# Changing a minibinder against a 4'-phosphopantetheinyl transferase

The target, a 4'-phosphopantetheinyl transferase from Actinocatispora: MADVEVWVADAVVLAGQAEPLLSTAETERSARYVSVEARRLFVLSRALQRLLGSAYLGVPAERVEIGRSCRLCSDGGDHGKPYLRGAPGLDYSVSHAGRLVLLAWSSACRVGADIEWLDRRLDPGLLGARTLAAAEQADLDALPATERSAQFLRLWTRKEAAVKLAGHGLTVPLASVQVDGPTARLAVPPPGWPTEPLTLTTLPVPDGYTAALATTAAPRVTRREITDLTAGAGTAPVRREPTAASPHPHVAVEPAEATRPDAS

The starting design, an 86-residue minibinder: MSKLKKAAKKIKEFLFNPNIPILKESLDKLMDEVIKEAGNPGLGNKEKFLDFIIFLMRFFELNPDIQGGEEAEKKIIKHFKKFFGV

Here is the predicted structure of the unmutated complex.
């Protein structure tokens, strides 16, 4: 069992509290957003990543350095799965849809997470042949027509969670990632795809959304609804490093957080 | 210029907005391949354009910080449906 913490946060509620946590460059970028809704999601997403890094590394949130990694990209810039510089033992995945930001993190396994707003209403009649495995399409076709869009989005979020974990998001055809069971399976895994079975967990989220978590080990999920960023350390507990090996003798090692009881 | 090529050109111009420079070469290659493959009799223009739409949807999910992703997705799906009569 690997401890995984999942944060769910509402950008309409929290964007104002999130703005002071951003770097100068992120603040300038947020000011250039045209859509208020998109700006709120950007601001909250960056703030949550910075709060995670702040608690884990012991530095102020605005000084946390966020990098991006894309396995198949040469640019190294603003694209790919985010990571916290200086925290190689911590993995996290961030997603947003509608007004919600979802952040999953672990120091015990790799994670990928995806959230979708059901009002997105993707059309499986349009997209299914290019995104679903045969068994998934058959299961979808067996549902009443009124349930198919939501089920399609559920499959979509499970596939995206798996692909985000693997770092192959843009080059892996979704039809090749079968997710109708408890693990993600690929007929033809690309080079560097994880050798561990990827466990899929449906995450509890508010009505109108669907969300999924992919992990490289069986997860013990602790879900947090984030309602206040100004009380971050007291209300959004940070996973302490679980290993006995400290990276540096002069870096304070916070006491290990107790394993959370939640299960997917 | 076919409706598919015109739509793909508009999407390419949007994607190369000065505020989204970093995946430009990867997206250029994908856009060019979708446009080039649009006339491929073995796969058809509709399927290649749909693959491009799915690529964009996933690109913006992986890169949520890039401005305009949700609106671009809505625009391209609307154009696809209009272009192919669906």
């Amino acid at each position: 069992m690997a401890d995984v913490e999942v944060w769910v946060a509402d950008a309409v509620v929290l964007a104002g509290q999130a703005e002071p946590l951003l770097s100068t460059a992120e603040t300038e970028r947020s000011a250039r957003y045209v859509s208020v809704e998109a700006r709120r999601l950007f601001v909250l997403s960056r703030a949550l990543q910075r709060l995670l890094g702040s608690a884990y590394l012991g530095v102020p949130a605005e000084r946390v350095e966020i990098g991006r990694s894309c396995r198949l990209c040469s640019d190294g810039g603003d694209h790919g799965k985010p990571y916290l510089r200086g925290a190689p033992g911590l993995d996290y995945s961030v997603s947003h849809a509608g007004r919600l930001v979802l952040l999953a993190w672990s120091s015990a396994c790799r994670v990928g997470a995806d959230i979708e707003w059901l009002d997105r209403r993707l059309d499986p009649g349009l997209l299914g042949a290019r995104t679903l495995a045969a068994a998934e399409q058959a299961d979808l076709d067996a549902l009443p027509a009124t349930e198919r869009s939501a089920q399609f989005l559920r499959l979509w979020t499970r596939k995206e969670a798996a692909v985000k974990l693997a770092g192959h998001g843009l080059t892996v055809p979704l039809a090749s990632v079968q997710v109708d069971g408890p693990t993600a399976r690929l007929a033809v895994p690309p080079p560097g795809w994880p050798t561990e079975p990827l466990t899929l967990t449906t995450l509890p989220v508010p009505d109108g959304y669907t969300a999924a978590l992919a992990t490289t080990a069986a997860p013990r999920v602790t879900r947090r609804e984030i309602t206040d960023l100004t009380a971050g350390a007291g209300t959004a507990p940070v996973r302490r490093e679980p290993t006995a090996a400290s990276p540096h003798p002069h870096v304070a090692v916070e006491p290990a957080e107790a394993t959370r009881p939640d299960a997917s | 210029m076919s409706k598919l090529k015109k739509a793909a050109k508009k999407i390419k111009e949007f994607l190369f907005n000065p505020n989204i420079p970093i995946l430009k070469e990867s997206l250029d290659k994908l856009m060019d391949e979708v446009i080039k493959e649009a006339g491929n009799p073995g796969l058809g223009n509709k399927e290649k354009f749909l693959d491009f739409i799915i690529f964009l949807m996933r690109f913006f999910e992986l890169n949520p910080d890039i401005q305009g992703g949700e609106e671009a997705e809505k625009k391209i799906i609307k154009h696809f449906k209009k272009f192919f009569g669906v």

The target site combines hydrophobic surfaces (L126, L127, W156, L170), an acidic cluster (D114, E116, E160) and several arginines (R46, R68, R120, R130). The starting binder meets it mainly through helix 3 and the following loop. No binder here has been made or tested; all structures and binding effects are predicted. Each design derives from the running best, initially the starting design.

## D51S+E61Q+E73K

Of this variant and the running best, the better predicted binder is the running best. Binder D51 forms a salt bridge with target R130, while binder E61 and E73 pair with target R120. All three charges disappear, which may outweigh any relief of repulsion between E61 and the acidic cluster. The variant's placement is uncertain, and no single change can be blamed.

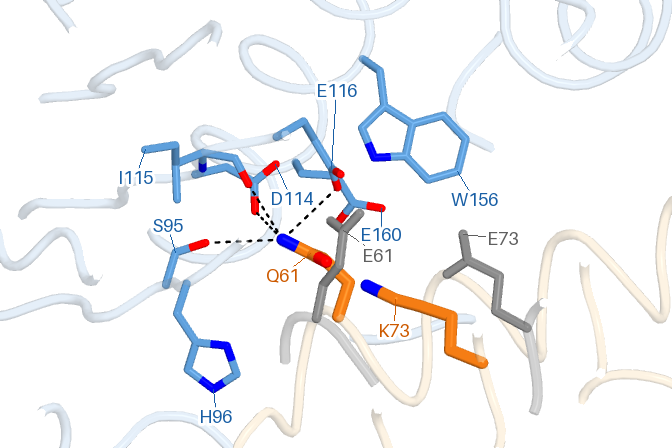
E61Q and E73K, with old side chains gray, new ones orange, and target residues including D114, E116, W156 and E160 blue. Dashes in these pictures mark polar contacts in a single prediction; some don't hold up in repeat predictions, and the text doesn't count them.

## K81E

The predicted affinity with K81E roughly equals that of the running best, so the change is not kept. In binder helix 4, K81 only grazes target L126. Glutamate lies near the like-charged target D123 and the binder shifts, apparently at little net cost.

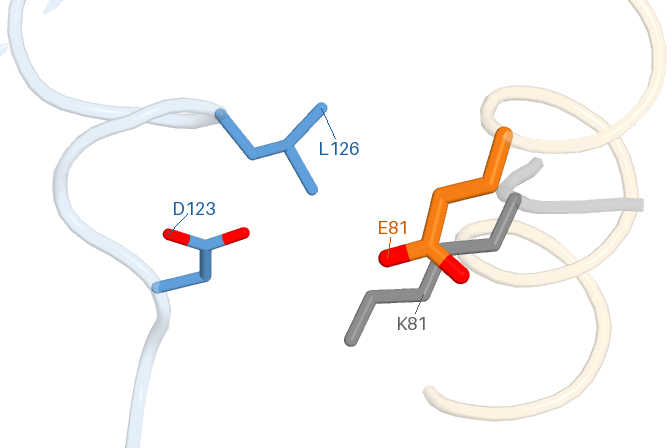
K81E beside target D123 and L126.

## F59Y

The F59Y variant is expected to bind about as tightly as the running best, which stands. Either ring rests against target L170 from helix 3, suggesting that the hydroxyl adds little. A new contact between binder Q67 and target R32 brings no evident gain.

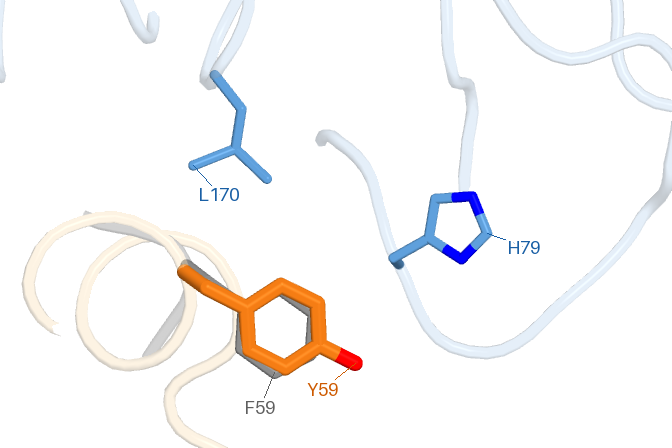
F59Y with target H79 and L170.

## Q67K

By prediction, Q67K is probably a worse binder, and it is dropped. The binder's loop glutamine lies against target Y33 and hydrogen-bonds to the V34 backbone. Lysine may be a poor fit near target R32, but no reliable arrangement emerges to confirm this.

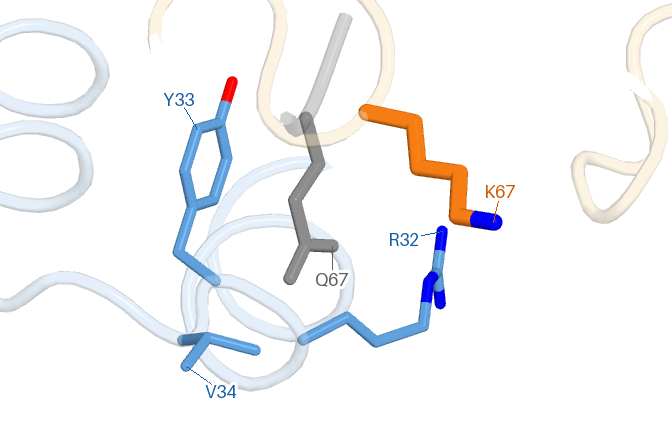
Q67K with target R32, Y33 and V34.

## D32E

Computationally, the binder carrying D32E binds comparably to the running best, which is retained. Neither acid at this helix 2 position makes lasting contact with the target.

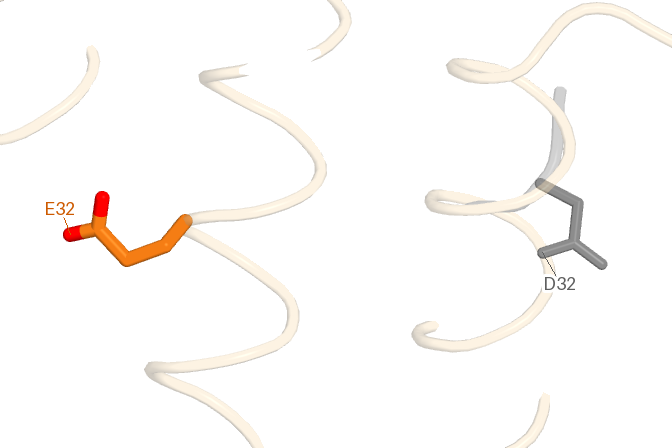
D32E, with the old binder laid onto the new pose and no target residue close enough to draw.

## I54N+Q67E+F80V

The predicted verdict on I54N+Q67E+F80V is impaired binding, and the design is set aside. Binder I54 nestles against target L127, R130 and T131, and binder F80 against target L126. A polar asparagine and a smaller valine plausibly erode this hydrophobic patch. However, Q67 changes too, and the new contacts cannot be assigned.

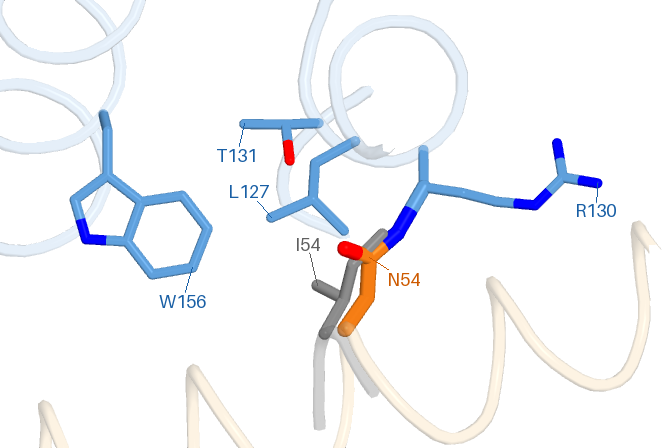
I54N among target L127, R130, T131 and W156.

## I22Y+R58L+Q67E

Between this variant and the running best, the prediction favors the running best by far. Binder I22 has no stable contact here, whereas binder R58 forms a salt bridge with target E160, hydrogen-bonds to the G169 and V172 backbones, and lies against W156, L170 and L174. Leucine cannot supply those polar bonds. This is a likely cause, although the changes are not separated and the variant finds no dependable position.

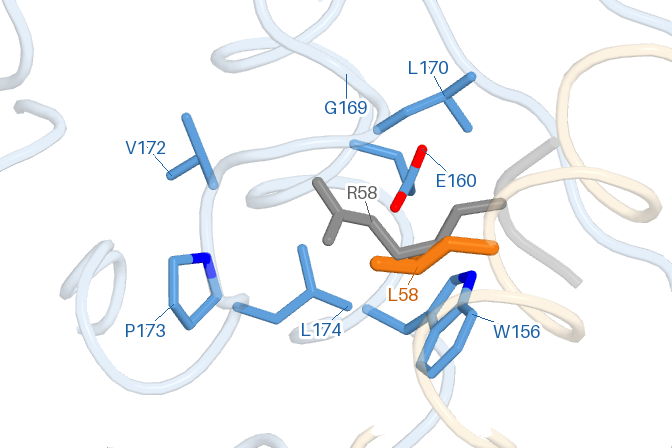
R58L, laid onto the earlier design's pose, with target W156, E160, G169, L170, V172 and L174.

## N63H

The computed affinity with N63H trails that of the running best, so asparagine stays. In the binder loop, N63 touches target H79 and hydrogen-bonds to the G80 backbone. A bulkier ring may not reproduce that geometry, though its placement is unresolved.

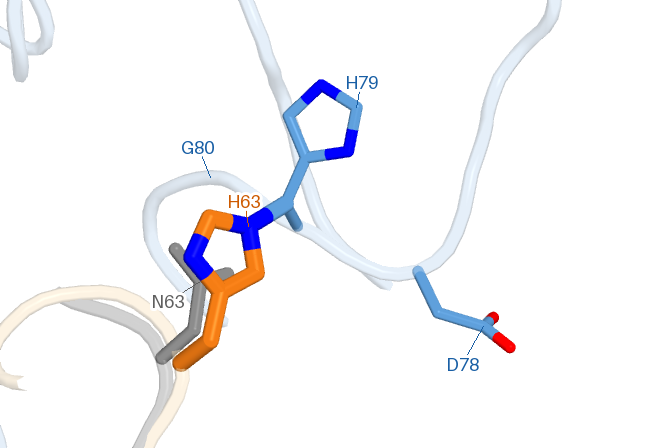
N63H beside target D78, H79 and G80.

## N19F+E47F+D65E

This variant is predicted to bind less tightly than the running best and is not carried forward. Binder N19 has no persistent contact, and E47 only brushes target R130. Binder D65, however, pairs with target R46 and R68. Glutamate keeps the charge but may reach too far, a tentative reading given the accompanying changes and the poorly defined complex.

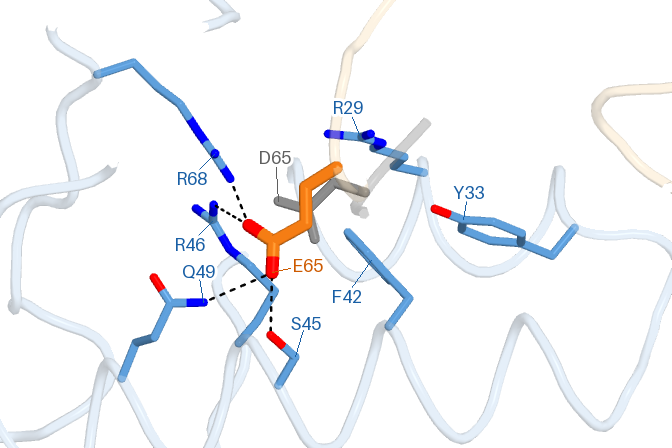
D65E with target R29, Y33, F42, R46 and R68.

## D51N

The modelling marks D51N as probably a worse binder, so aspartate remains. Asparagine is similar in size but cannot form the salt bridge from helix 3 to target R130. Although the variant's contacts are uncertain, this isolated change suggests that the charge matters, consistent with the earlier design containing D51S.

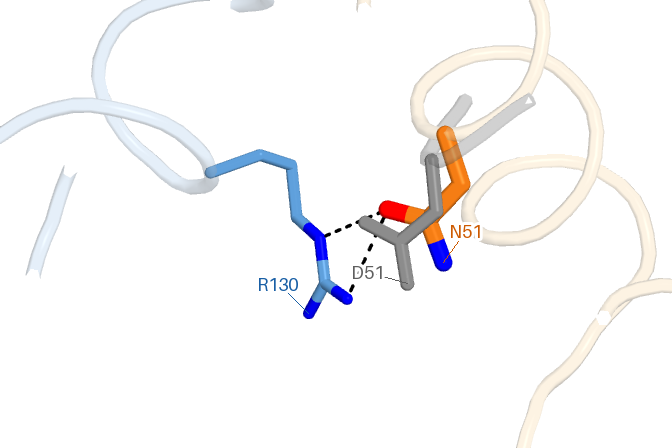
D51N with target R130.

## I22Q+R58F+E61H

In computation, this design binds far less favorably than the running best and is discarded. Phenylalanine cannot replace the polar bonds of binder R58, and histidine removes the charge that pairs binder E61 with target R120. No trustworthy pose results. Both designs lacking R58 suffer large losses, implicating it without isolating it.

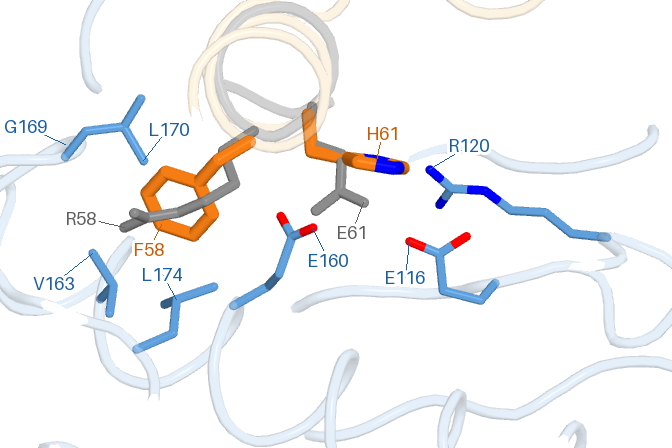
R58F and E61H with target E116, R120, E160, L170 and L174.

## Q67Y

For Q67Y, the predicted verdict is a greatly improved binder, which becomes the running best. Where glutamine meets target Y33 and V34, tyrosine lies against target A38, L41 and H96, a surface that plausibly suits an aromatic ring better than a charged side chain such as lysine.

The binder also shifts. The backbones of its F14, L15 and N17 gain hydrogen bonds to target R120. Binder E61 loses its salt bridge to R120 and its hydrogen bond to target W156, and binder M57 leaves target L122. The gain may reflect this whole rearrangement.

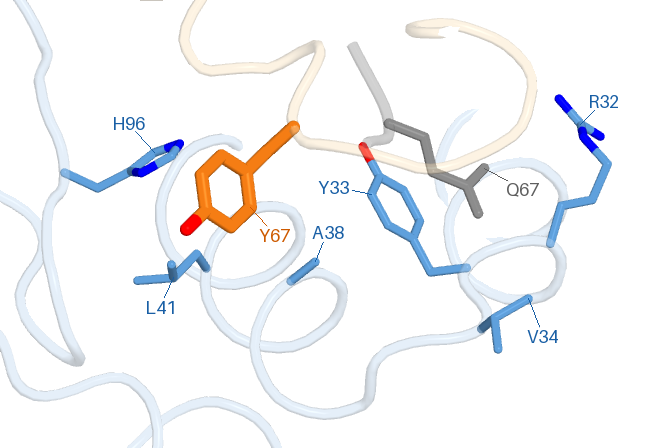
Q67Y with target Y33, V34, A38, L41 and H96.

## D65A

Of the running best, now carrying Y67, and its D65A variant, the running best is much the better predicted binder. Binder D65 forms salt bridges with target R46 and R68 and a hydrogen bond with S45. Alanine loses these, retaining a backbone bond to target R29 and contact with F42. The pose shifts, and binder N17 and P64 lose backbone bonds to target R120 and H96, respectively. The carboxylate appears to anchor the loop.

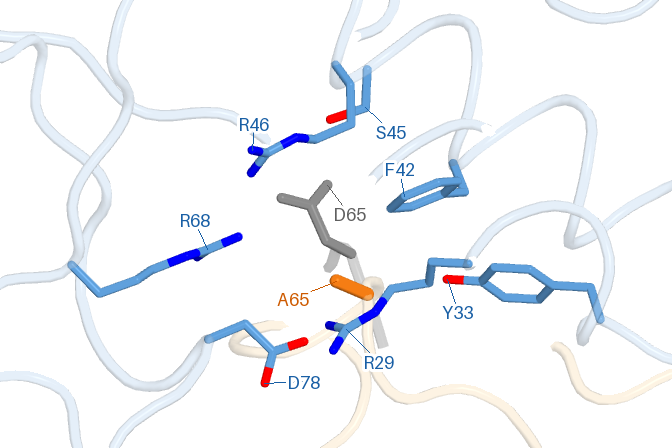
D65A with target R29, F42, S45, R46 and R68.

## N19D+F55L+E61D

The modelled affinity conferred by N19D+F55L+E61D exceeds that of the running best, and all three changes are carried forward. Binder position 19 still lacks a stable contact, and L55 rests on target L170 as F55 does. Binder D61 remains near the acidic cluster but regains the hydrogen bond to target W156, while binder D65 loses packing against target F42 and R46. The shorter acid may fit better, but the credit belongs to the set.

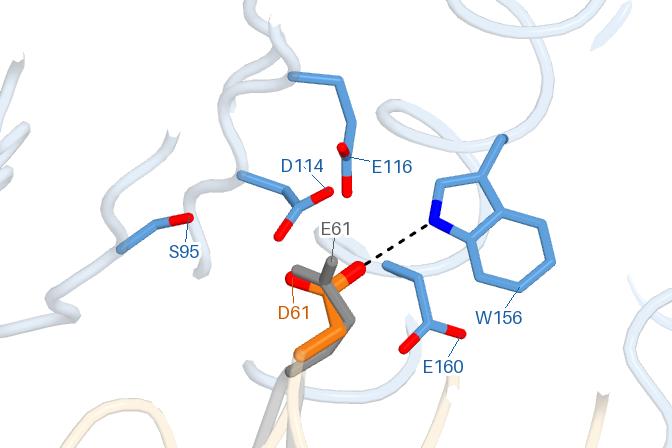
E61D with target S95, D114, E116, W156 and E160.

## I22L

The I22L variant is expected to bind far less tightly than the running best and is rejected. Binder I22, initially unengaged, now sits against target R120, L122 and L127, with backbone hydrogen bonds to R121 and D123. Leucine holds none of these. The binder moves, and its F14, L15 and N17 lose their bonds to target R120. Restored contacts, including binder E73 with R120, do not compensate. Isoleucine's branching near the backbone may support the loop shape this pose needs.

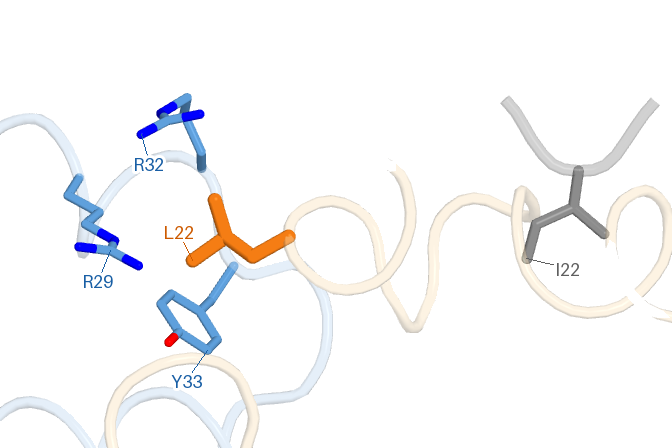
I22L, with the old binder laid onto the new pose and target R29, R32 and Y33 drawn.

## The final design

The best design overall carries N19D+F55L+E61D+Q67Y. It has a confidently modelled interface and is predicted to bind far better than the start.

Its sequence: MSKLKKAAKKIKEFLFNPDIPILKESLDKLMDEVIKEAGNPGLGNKEKFLDFIILLMRFFDLNPDIYGGEEAEKKIIKHFKKFFGV

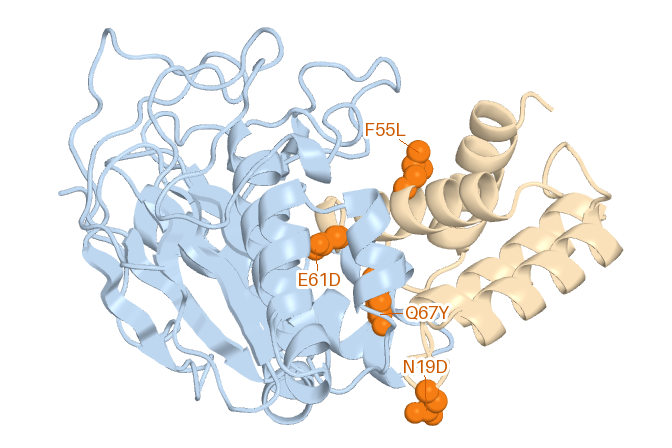
The final complex, with the target pale blue, the binder pale orange and the side chains changed from the start as orange spheres.

## What this target wants

On binder helix 3, the predictions favor an acid at 51 for target R130. Combined changes also point to a hydrophobic residue at 54 and arginine at 58, reaching target E160 and nearby backbone. Leucine at 55 and aspartate at 61 are favored as part of a set with D19, while 59 accepts phenylalanine or tyrosine.

In the binder's loops, the predictions favor asparagine at 63 for the target G80 backbone, aspartate at 65 for target R46 and R68, and tyrosine at 67 for target A38, L41 and H96. The resulting pose also calls for isoleucine at 22.

They argue against removing the charges at 51, 58 or 65, and against histidine at 63 or lysine at 67. Even leucine at 22 is best avoided: a position idle in one pose can carry the interface in another.